The starting design was a 66-residue minibinder modelled against a tetratricopeptide repeat protein from Streptomyces. All structures and outcomes described here were computed, not measured in an experiment.

Target sequence: MSRAVEIYRRLAKDNIAAHEPDLARSLSNLGGFLSEVRRPADALPPTEQAVEIRRRLAKDNPAAHEPELATSLSVWASVRFGEQHDLSGALQATSEAVEIYRRLISVRPDDLHFLSPLRAVLSLQVRVLLSLGRLQDAQTIRDWLALNPGQPASQN

Starting design: MRDPFAGRRFYTLPDGKLFPVPREAVEEAARILEENPDLNDPEVKRRLREVAARYGSDFERFIASL

A model of the two together, with the target as the first chain:
């Protein structure tokens, strides 16, 4: 358990509403980091808890919390794809994240802030669909990605 | 320029900023954790902070959030 998670977990026990967003952020970042450093079994519990917290927060205030929920769903999908070989669960999690990102983009079509993370989660979904043998579904997403190129990391 | 973030994971910093972790930094962190897997070990935290300092304040804030 990371030190930041221990601190925020203790603070959240004392005041859930004030500190749950910080706890969820630390849990999501820890889970994603552990997955990236090849420790996906350790990544699953913090990632699941982050998604659980962020679903509750987004239910109460979608505009404030849906962007962060989509981030945690993307991490969760990656962990489920890699460690658990849970292809249907990974597909479901990527689909939820995609739906959130597309709604966020539709509200402000000229704001490309969410395009790169949408492209990242769609790229993961392609890998999941290919593993499921759903080649045409994967190709449809690849076609969309080709028509909707991302932004370079350094612009302007 | 091609999309340098294709397939990368995005994280959220305390101010809400979306942050993709550089691949090279992840590889260095993975080597540190292969040698000592205890993320709470002060020596591991010190080494991770040294990696983060070479990649900028966003990565330092990311490591601190762990």
């Amino acid at each position: 358990m990371s030190r930041a998670v221990e601190i925020y977990r203790r603070l959240a026990k004392d005041n859930i509403a004030a500190h749950e967003p910080d706890l969820a952020r630390s849990l999501s970042n820890l889970g994603g980091f552990l997955s990236e450093v090849r420790r996906p079994a350790d990544a699953l519990p913090p990632t699941e808890q982050a998604v659980e917290i962020r679903r509750r927060l987004a239910k109460d205030n979608p505009a404030a919390h849906e962007p962060e929920l989509a981030t945690s769903l993307s991490v969760w999908a990656s962990v489920r794809f890699g460690e658990q070989h849970d292809l249907s669960g990974a597909l479901q999690a990527t689909s939820e994240a995609v739906e959130i990102y597309r709604r966020l983009i539709s509200v402000r079509p000229d704001d490309l802030h969410f395009l790169s993370p949408l492209r990242a989660v769609l790229s993961l979904q392609v890998r999941v669909l290919l593993s499921l043998g759903r080649l045409q579904d994967a190709q449809t997403i690849r076609d969309w990605l080709a028509l909707n190129p991302g932004q370079p990391a350094s612009q302007n | 320029m091609r999309d340098p973030f294709a397939g990368r994971r995005f994280y959220t910093l305390p101010d809400g900023k979306l942050f993709p972790v550089p691949r090279e930094a992840v590889e260095e962190a993975a080597r540190i954790l292969e040698e000592n897997p205890d993320l709470n070990d002060p020596e591991v935290k010190r080494r991770l902070r040294e990696v983060a300092a070479r990649y900028g304040s966003d990565f330092e804030r990311f490591i601190a959030s762990l």

The binder lay across a largely helical surface. In its N-terminal loop, Arg9 formed a salt bridge with target Glu36 and Phe10 rested on target Ser116 and Pro117. On the first strand, Tyr11 hydrogen-bonded to target Gly32, Phe33 and Glu36, and the Thr12 backbone to target Asn29. Binder Ala29, Leu33, Phe62 and Leu66 gathered around target Phe33, while Glu27 and Glu34 of the first helix paired with target Arg38.

## Variant 1: G7Q, Y11T, A30L and L66A

Together, G7Q, Y11T, A30L and L66A ranked far below the starting design, and no reliable pose was obtained. Binder Gly7 had only grazed target Ala120, but Tyr11 had bonded to target Gly32, Phe33 and Glu36, Ala30 had sat against target Val37, and Leu66 had covered target Asn29, Leu30 and Phe33. Shortening two well-engaged side chains may have removed essential packing, although no single replacement could be blamed.

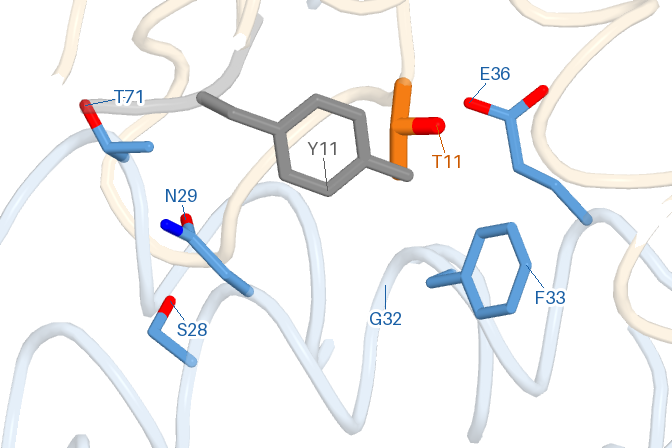
Y11T laid onto the earlier pose, with the old side chain in gray, the new one in orange, and target residues including Asn29, Gly32, Phe33 and Glu36 in blue. Each close-up shows one of several predicted models, with close polar atoms joined by dashes; some don't hold up in repeat predictions, and the text doesn't count them.

## Variant 2: I63A

I63A was computed to be strongly unfavorable, leaving the placement of the binder uncertain. Ile63, in the binder's third helix, had made only marginal contact with target Phe33, too little to explain the result. It may instead have supported the binder's own hydrophobic core, which a small alanine would fill poorly.

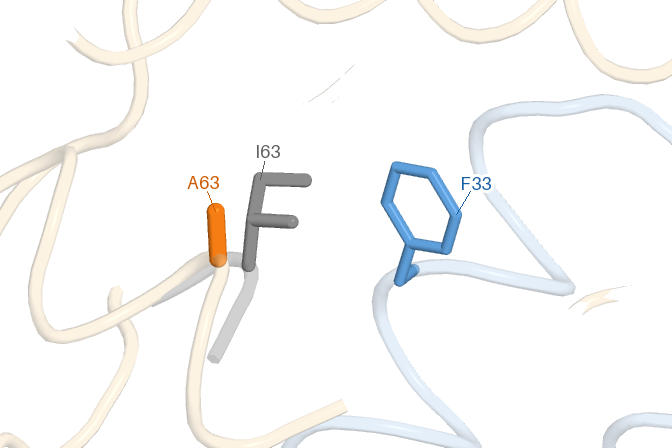
I63A shown with target Phe33.

## Variant 3: F10L

F10L was expected to help and became the running best. In the binder loop, Phe10 had lain against target Ser116 and Pro117. Leu10 kept Pro117, reached target His113 and Phe114, and made a backbone hydrogen bond to target Thr71. Binder Met1 also gained packing on target Phe81 and Arg127, and Phe5 on target Ala120, although Ser65 lost its hydrogen bonds to target Ser26 and Asn29. A smaller, branched side chain probably let the loop settle more closely while remaining hydrophobic.

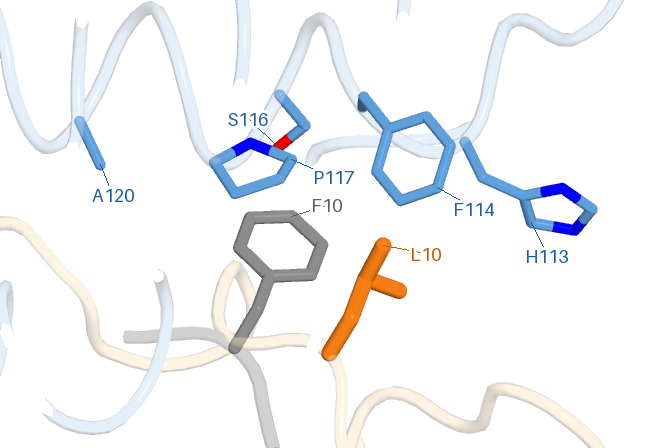
F10L beside target His113, Phe114, Ser116 and Pro117.

## Variant 4: L66D

With L66D, the design ranked much lower than the running best and had no dependable pose. The binder's terminal Leu66 had packed against target Asn29 and Phe33, with its backbone bonded to target Ser2 and Ala4. Aspartate is short and charged, and probably could neither replace that packing nor readily give up its water next to an aromatic ring.

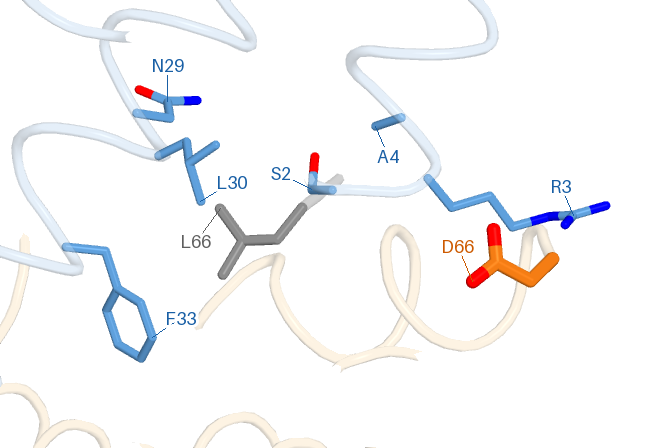
L66D superimposed on the earlier pose, near target Ser2, Ala4, Asn29, Leu30 and Phe33.

## Variant 5: V26L

V26L was computed to be favorable and joined F10L in the running best. Val26, in the binder's first helix, had contacted target Glu36 and Val37. Leu26 kept Glu36 and exchanged Val37 for target Phe33. Binder Leu66 regained contact with target Leu30, and Arg9 added hydrogen bonds to target Ser74 and Ser78. The longer leucine plausibly completed the nonpolar cluster around Phe33, and it also suits a helix better than valine does.

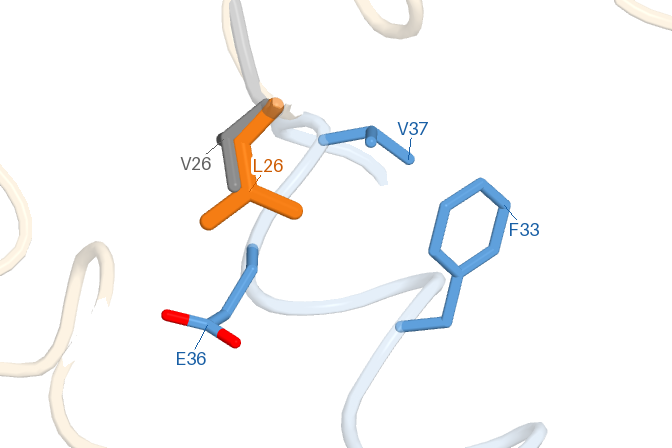
V26L next to target Phe33, Glu36 and Val37.

## Variant 6: S65N

S65N left the ranking essentially unchanged and was not adopted. By this stage Ser65, in the binder's third helix, only brushed target Ser26 and Asn29, and Asn65 made similarly slight contact with target Ala4. Exchanging one small polar residue for another at the rim of the interface apparently mattered little.

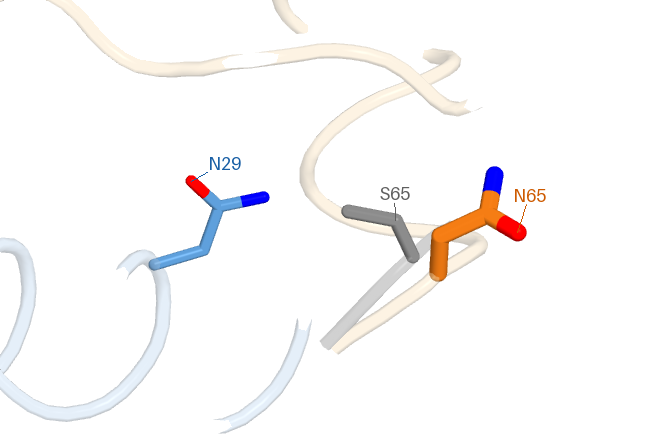
S65N with target Asn29.

## Variant 7: A6S

A6S was expected to hurt. Binder Ala6, in the N-terminal loop, had scarcely reached target Glu36, and Ser6 had no consistent target contact. The pose nevertheless shifted, and neighboring Phe5 came away from target Ser74, Ala120 and Val121. The effect was probably indirect, with the polar side chain changing how the loop presented Phe5.

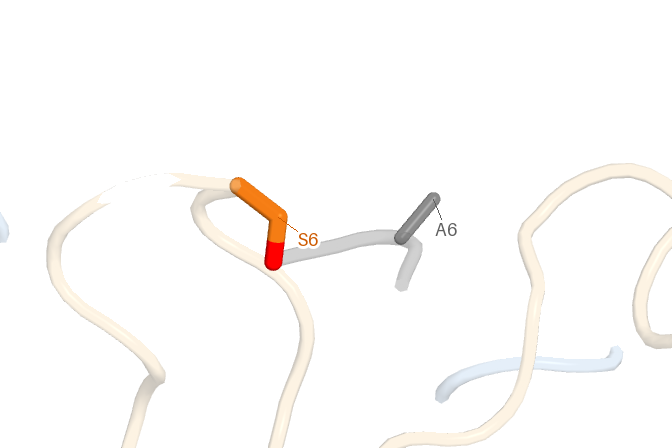
A6S with the old binder laid onto the new pose and no target residue close enough to be drawn.

## Variant 8: T12Y

T12Y ranked below the running best. On the binder's first strand, Tyr12 preserved the packing of Thr12 against target Arg25 and Glu68 and its backbone hydrogen bond to target Asn29, but lost the hydrogen bond to Glu68. Binder Phe5 also lost target Ser74 and Val121. Threonine holds its hydroxyl close to the backbone, whereas tyrosine's was probably too far out to serve the same partner.

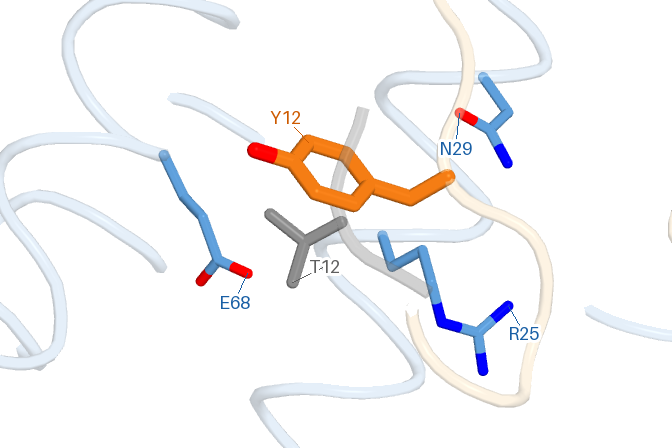
T12Y among target Arg25, Asn29 and Glu68.

## Variant 9: D3Q

The computed effect of D3Q was large and unfavorable. Binder Asp3 had been at the fringe of target Ser35 and Glu36, and Gln3 only skimmed target Arg127. Further along the binder loop, Gly7 lost its backbone hydrogen bond to target Glu36 and Arg8 left target Ala120, although Arg9 gained a salt bridge with Glu36. The residue's own contacts did not explain the penalty; the short, charged aspartate may have helped organize the loop.

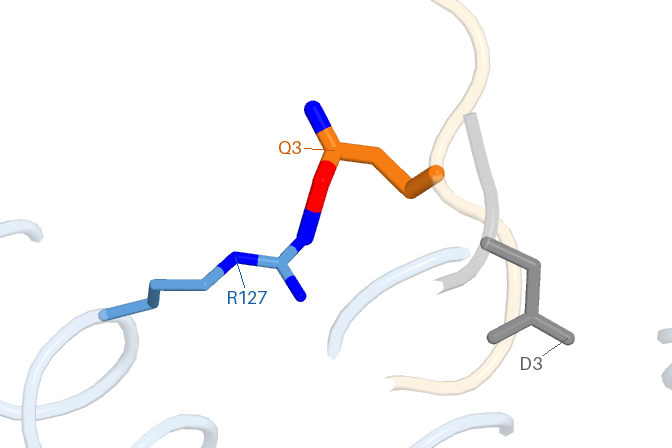
D3Q near target Arg127, with the old binder overlaid on the new pose.

## Variant 10: F5W

F5W was expected to hurt considerably. Trp5 occupied the same site as binder Phe5, against target Ser74, Ala120, Val121 and Leu124. However, binder Arg8 lost target Ala120, and Arg9 gave up its hydrogen bonds to target Ser74 while gaining a salt bridge with target Glu36. The larger indole may have fitted only by displacing the adjoining loop.

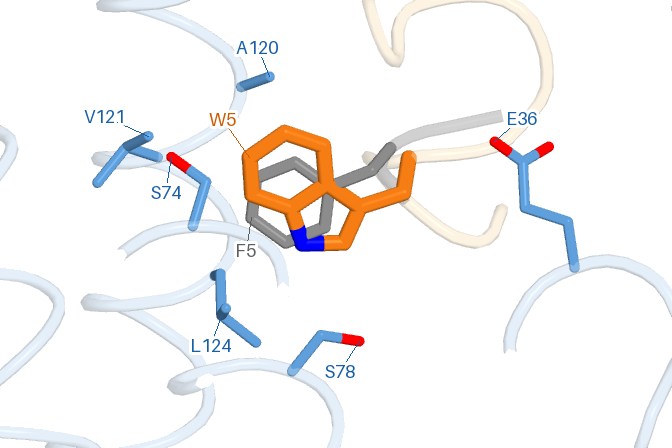
F5W at the site formed by target Ser74, Ala120, Val121 and Leu124.

## Variant 11: Y11W

Y11W also fell far below the running best. Binder Tyr11 had packed on target Asn29, Gly32 and Phe33 and hydrogen-bonded to target Glu36 and the backbone of Gly32 and Phe33. Trp11 lay against Gly32 and Glu36 but made none of those bonds, and binder Phe5 lost target Val121 and Leu124. The site seemed to need tyrosine's combination of a flat ring and a hydroxyl, consistent with the poor ranking of the variant containing Y11T.

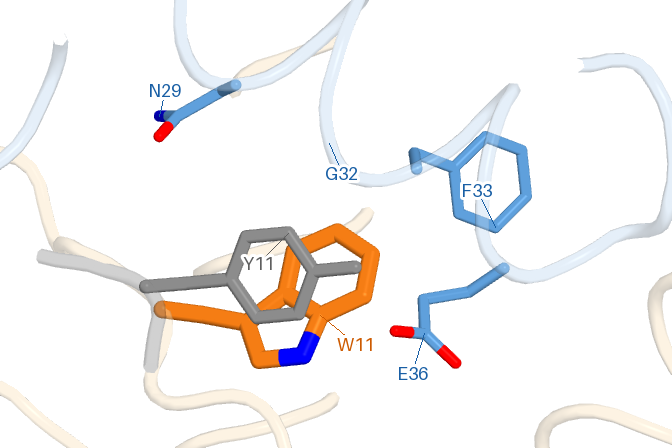
Y11W with target Asn29, Gly32, Phe33 and Glu36, the old binder laid onto the new pose.

## Variant 12: F5V

F5V was computed to be unfavorable. Binder Phe5 had spanned target Ser74, Ala120, Val121 and Leu124, whereas Val5 reached only Ala120. The pose moved, and binder Gly7 lost its backbone bond to target Glu36. Taken with F5W, this suggested that phenylalanine matched the site in this pose, with valine too small and tryptophan too bulky.

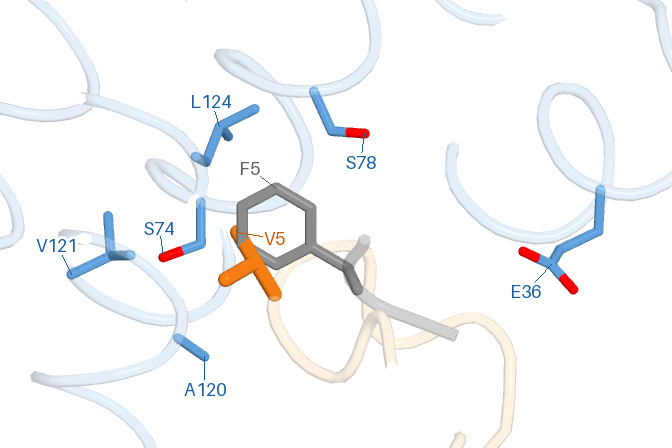
F5V shown with target Ser74, Ala120, Val121 and Leu124.

## Variant 13: A6G, L10R, L13F and L66F

The combination of A6G, L10R, L13F and L66F ranked far lower. In a shifted pose, binder Gly6, Arg10 and Phe13 had no lasting target contacts. Ala6 and Leu13 had contributed little directly, but Leu10 had packed on target His113, Phe114 and Pro117, a largely nonpolar patch ill suited to arginine. Binder Phe66 kept target Leu30 and Phe33 but lost Asn29. The individual effects could not be separated in this variant.

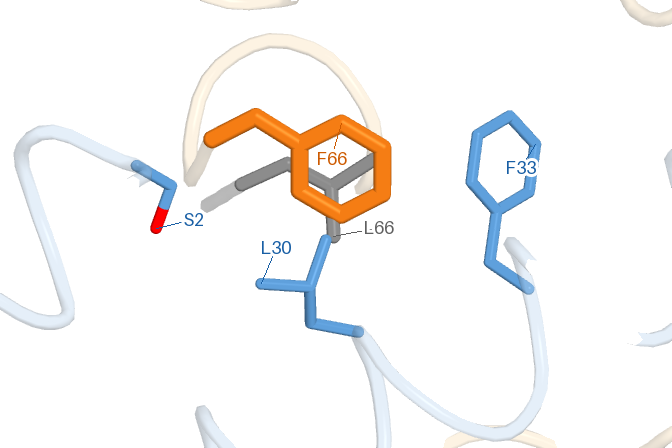
L66F beside target Ser2, Leu30 and Phe33, with the old binder placed on the new pose.

## Variant 14: A6G

On its own, A6G was expected to hurt substantially, so it could have accounted for much of the preceding result. Binder Gly6 traded alanine's faint contact with target Glu36 for equally faint ones with target Ala120 and Ser154. The pose shifted, and binder Phe5 lost target Val121 and Leu124. Glycine probably made the loop too flexible; with A6S, this suggested that a nonpolar side chain here helped maintain its shape.

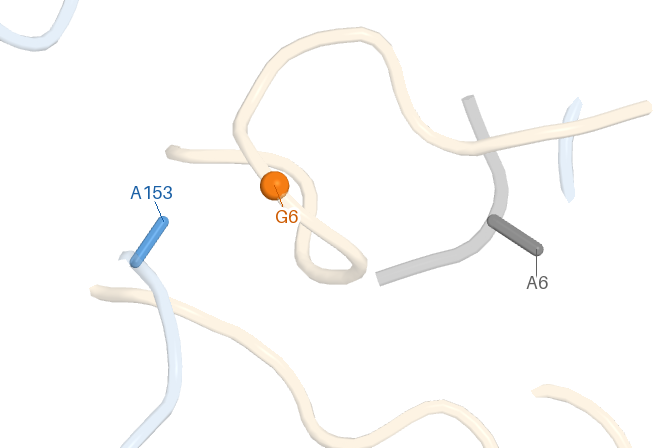
A6G near target Ala153, with the old binder superimposed on the new pose.

## Variant 15: R9I, V21L, K45R and S65N

R9I, V21L, K45R and S65N together ranked higher, and all were carried into the running best. Binder Arg9 had hydrogen-bonded to target Ser35, Ser74 and Ser78, whereas Ile9 packed against target Gly32, Glu36 and Ser78. Binder Leu21 came just within reach of target Phe33, Arg45 stayed clear of the target like the lysine before it, and Asn65 grazed target Ala4.

The pose shifted, with new salt bridges from binder Asp3 to target Arg119 and from binder Arg8 to target Glu36. Binder Phe5 left target Ser74, Ala120 and Val121, showing that those contacts were dispensable in this arrangement. R9I changed the direct contacts most and S65N had been neutral alone, but the gain could be assigned only to the set.

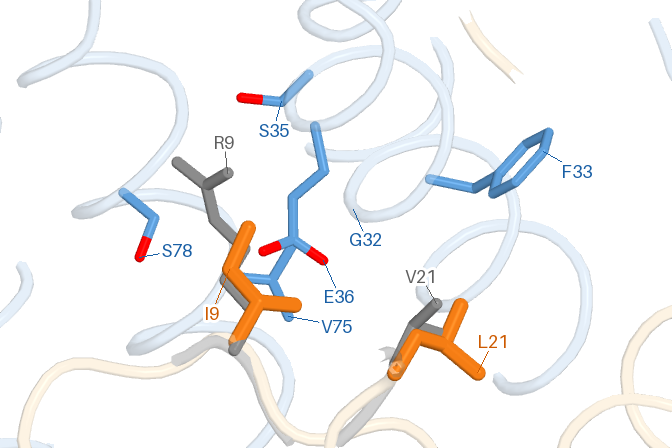
R9I and V21L with target Gly32, Phe33, Glu36 and Ser78, the old binder laid onto the new pose.

## Variant 16: A6L

A6L was computed to be about neutral and was not retained. Binder Ala6 now lay at the edge of target Ala120 and Ser123, and Leu6 packed against target Arg119 and Ser123. The added contact brought no evident benefit. Its tolerance fitted a preference for a nonpolar residue here, although serine and glycine had been tested in a different pose.

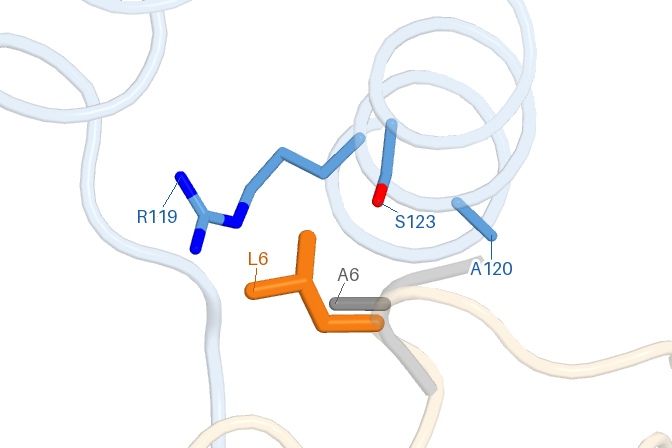
A6L alongside target Arg119, Ala120 and Ser123.

## Variant 17: A25F

A25F ranked about level with the running best, which was kept. Ala25, in the binder's first helix, had made no steady contact, while Phe25 reached target Phe33. That ring was already well surrounded by binder side chains, so further coverage may have had little to add.

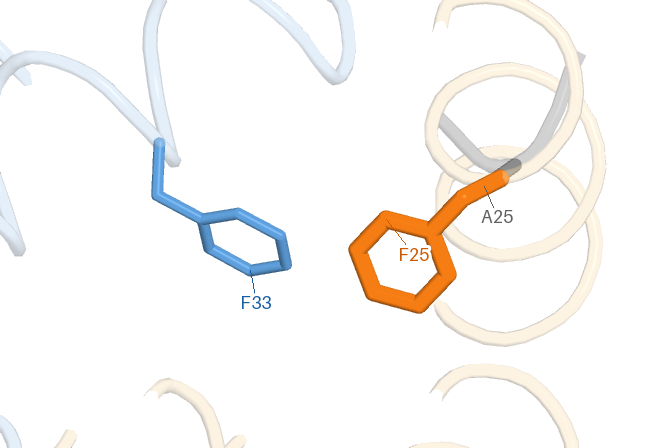
A25F next to target Phe33.

## The final design

The best design overall was variant 15, carrying R9I, F10L, V21L, V26L, K45R and S65N. It ranked far above the starting design, and its interface was predicted with confidence.

Final design: MRDPFAGRILYTLPDGKLFPLPREALEEAARILEENPDLNDPEVRRRLREVAARYGSDFERFIANL

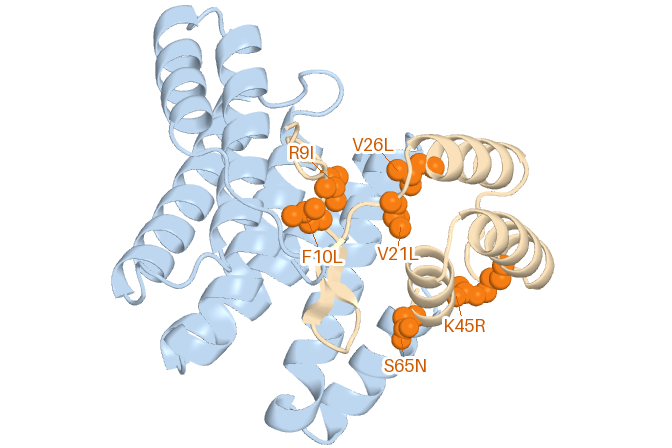
The final complex, with the target in pale blue, the binder in pale orange and the side chains that differ from the start as orange spheres.

The predictions favored a hydrophobic cluster around target Phe33 and Val37, supplied by binder Leu26, Ala29, Ala30, Leu33, Phe62 and Leu66. Beside it, they favored tyrosine at binder position 11 for both packing and hydrogen bonding, a compact threonine at 12, and leucine at 10 against target Pro117. Isoleucine at 9 was supported only as part of a set. Complementary charges bordered this core in the final model, with binder Glu27 and Glu34 facing target Arg38, binder Asp3 facing target Arg119, and binder Arg8 facing target Glu36, although most of these pairs were not tested directly.

The predictions disfavored a negative charge at binder position 66 and bulkier rings at 5, 11 and 12, as well as valine at 5. They also favored preserving Asp3, a nonpolar residue at 6 and Ile63, where replacements were costly despite little direct contact with the target. Extra contact from larger side chains at 6 or 25 offered no computed advantage.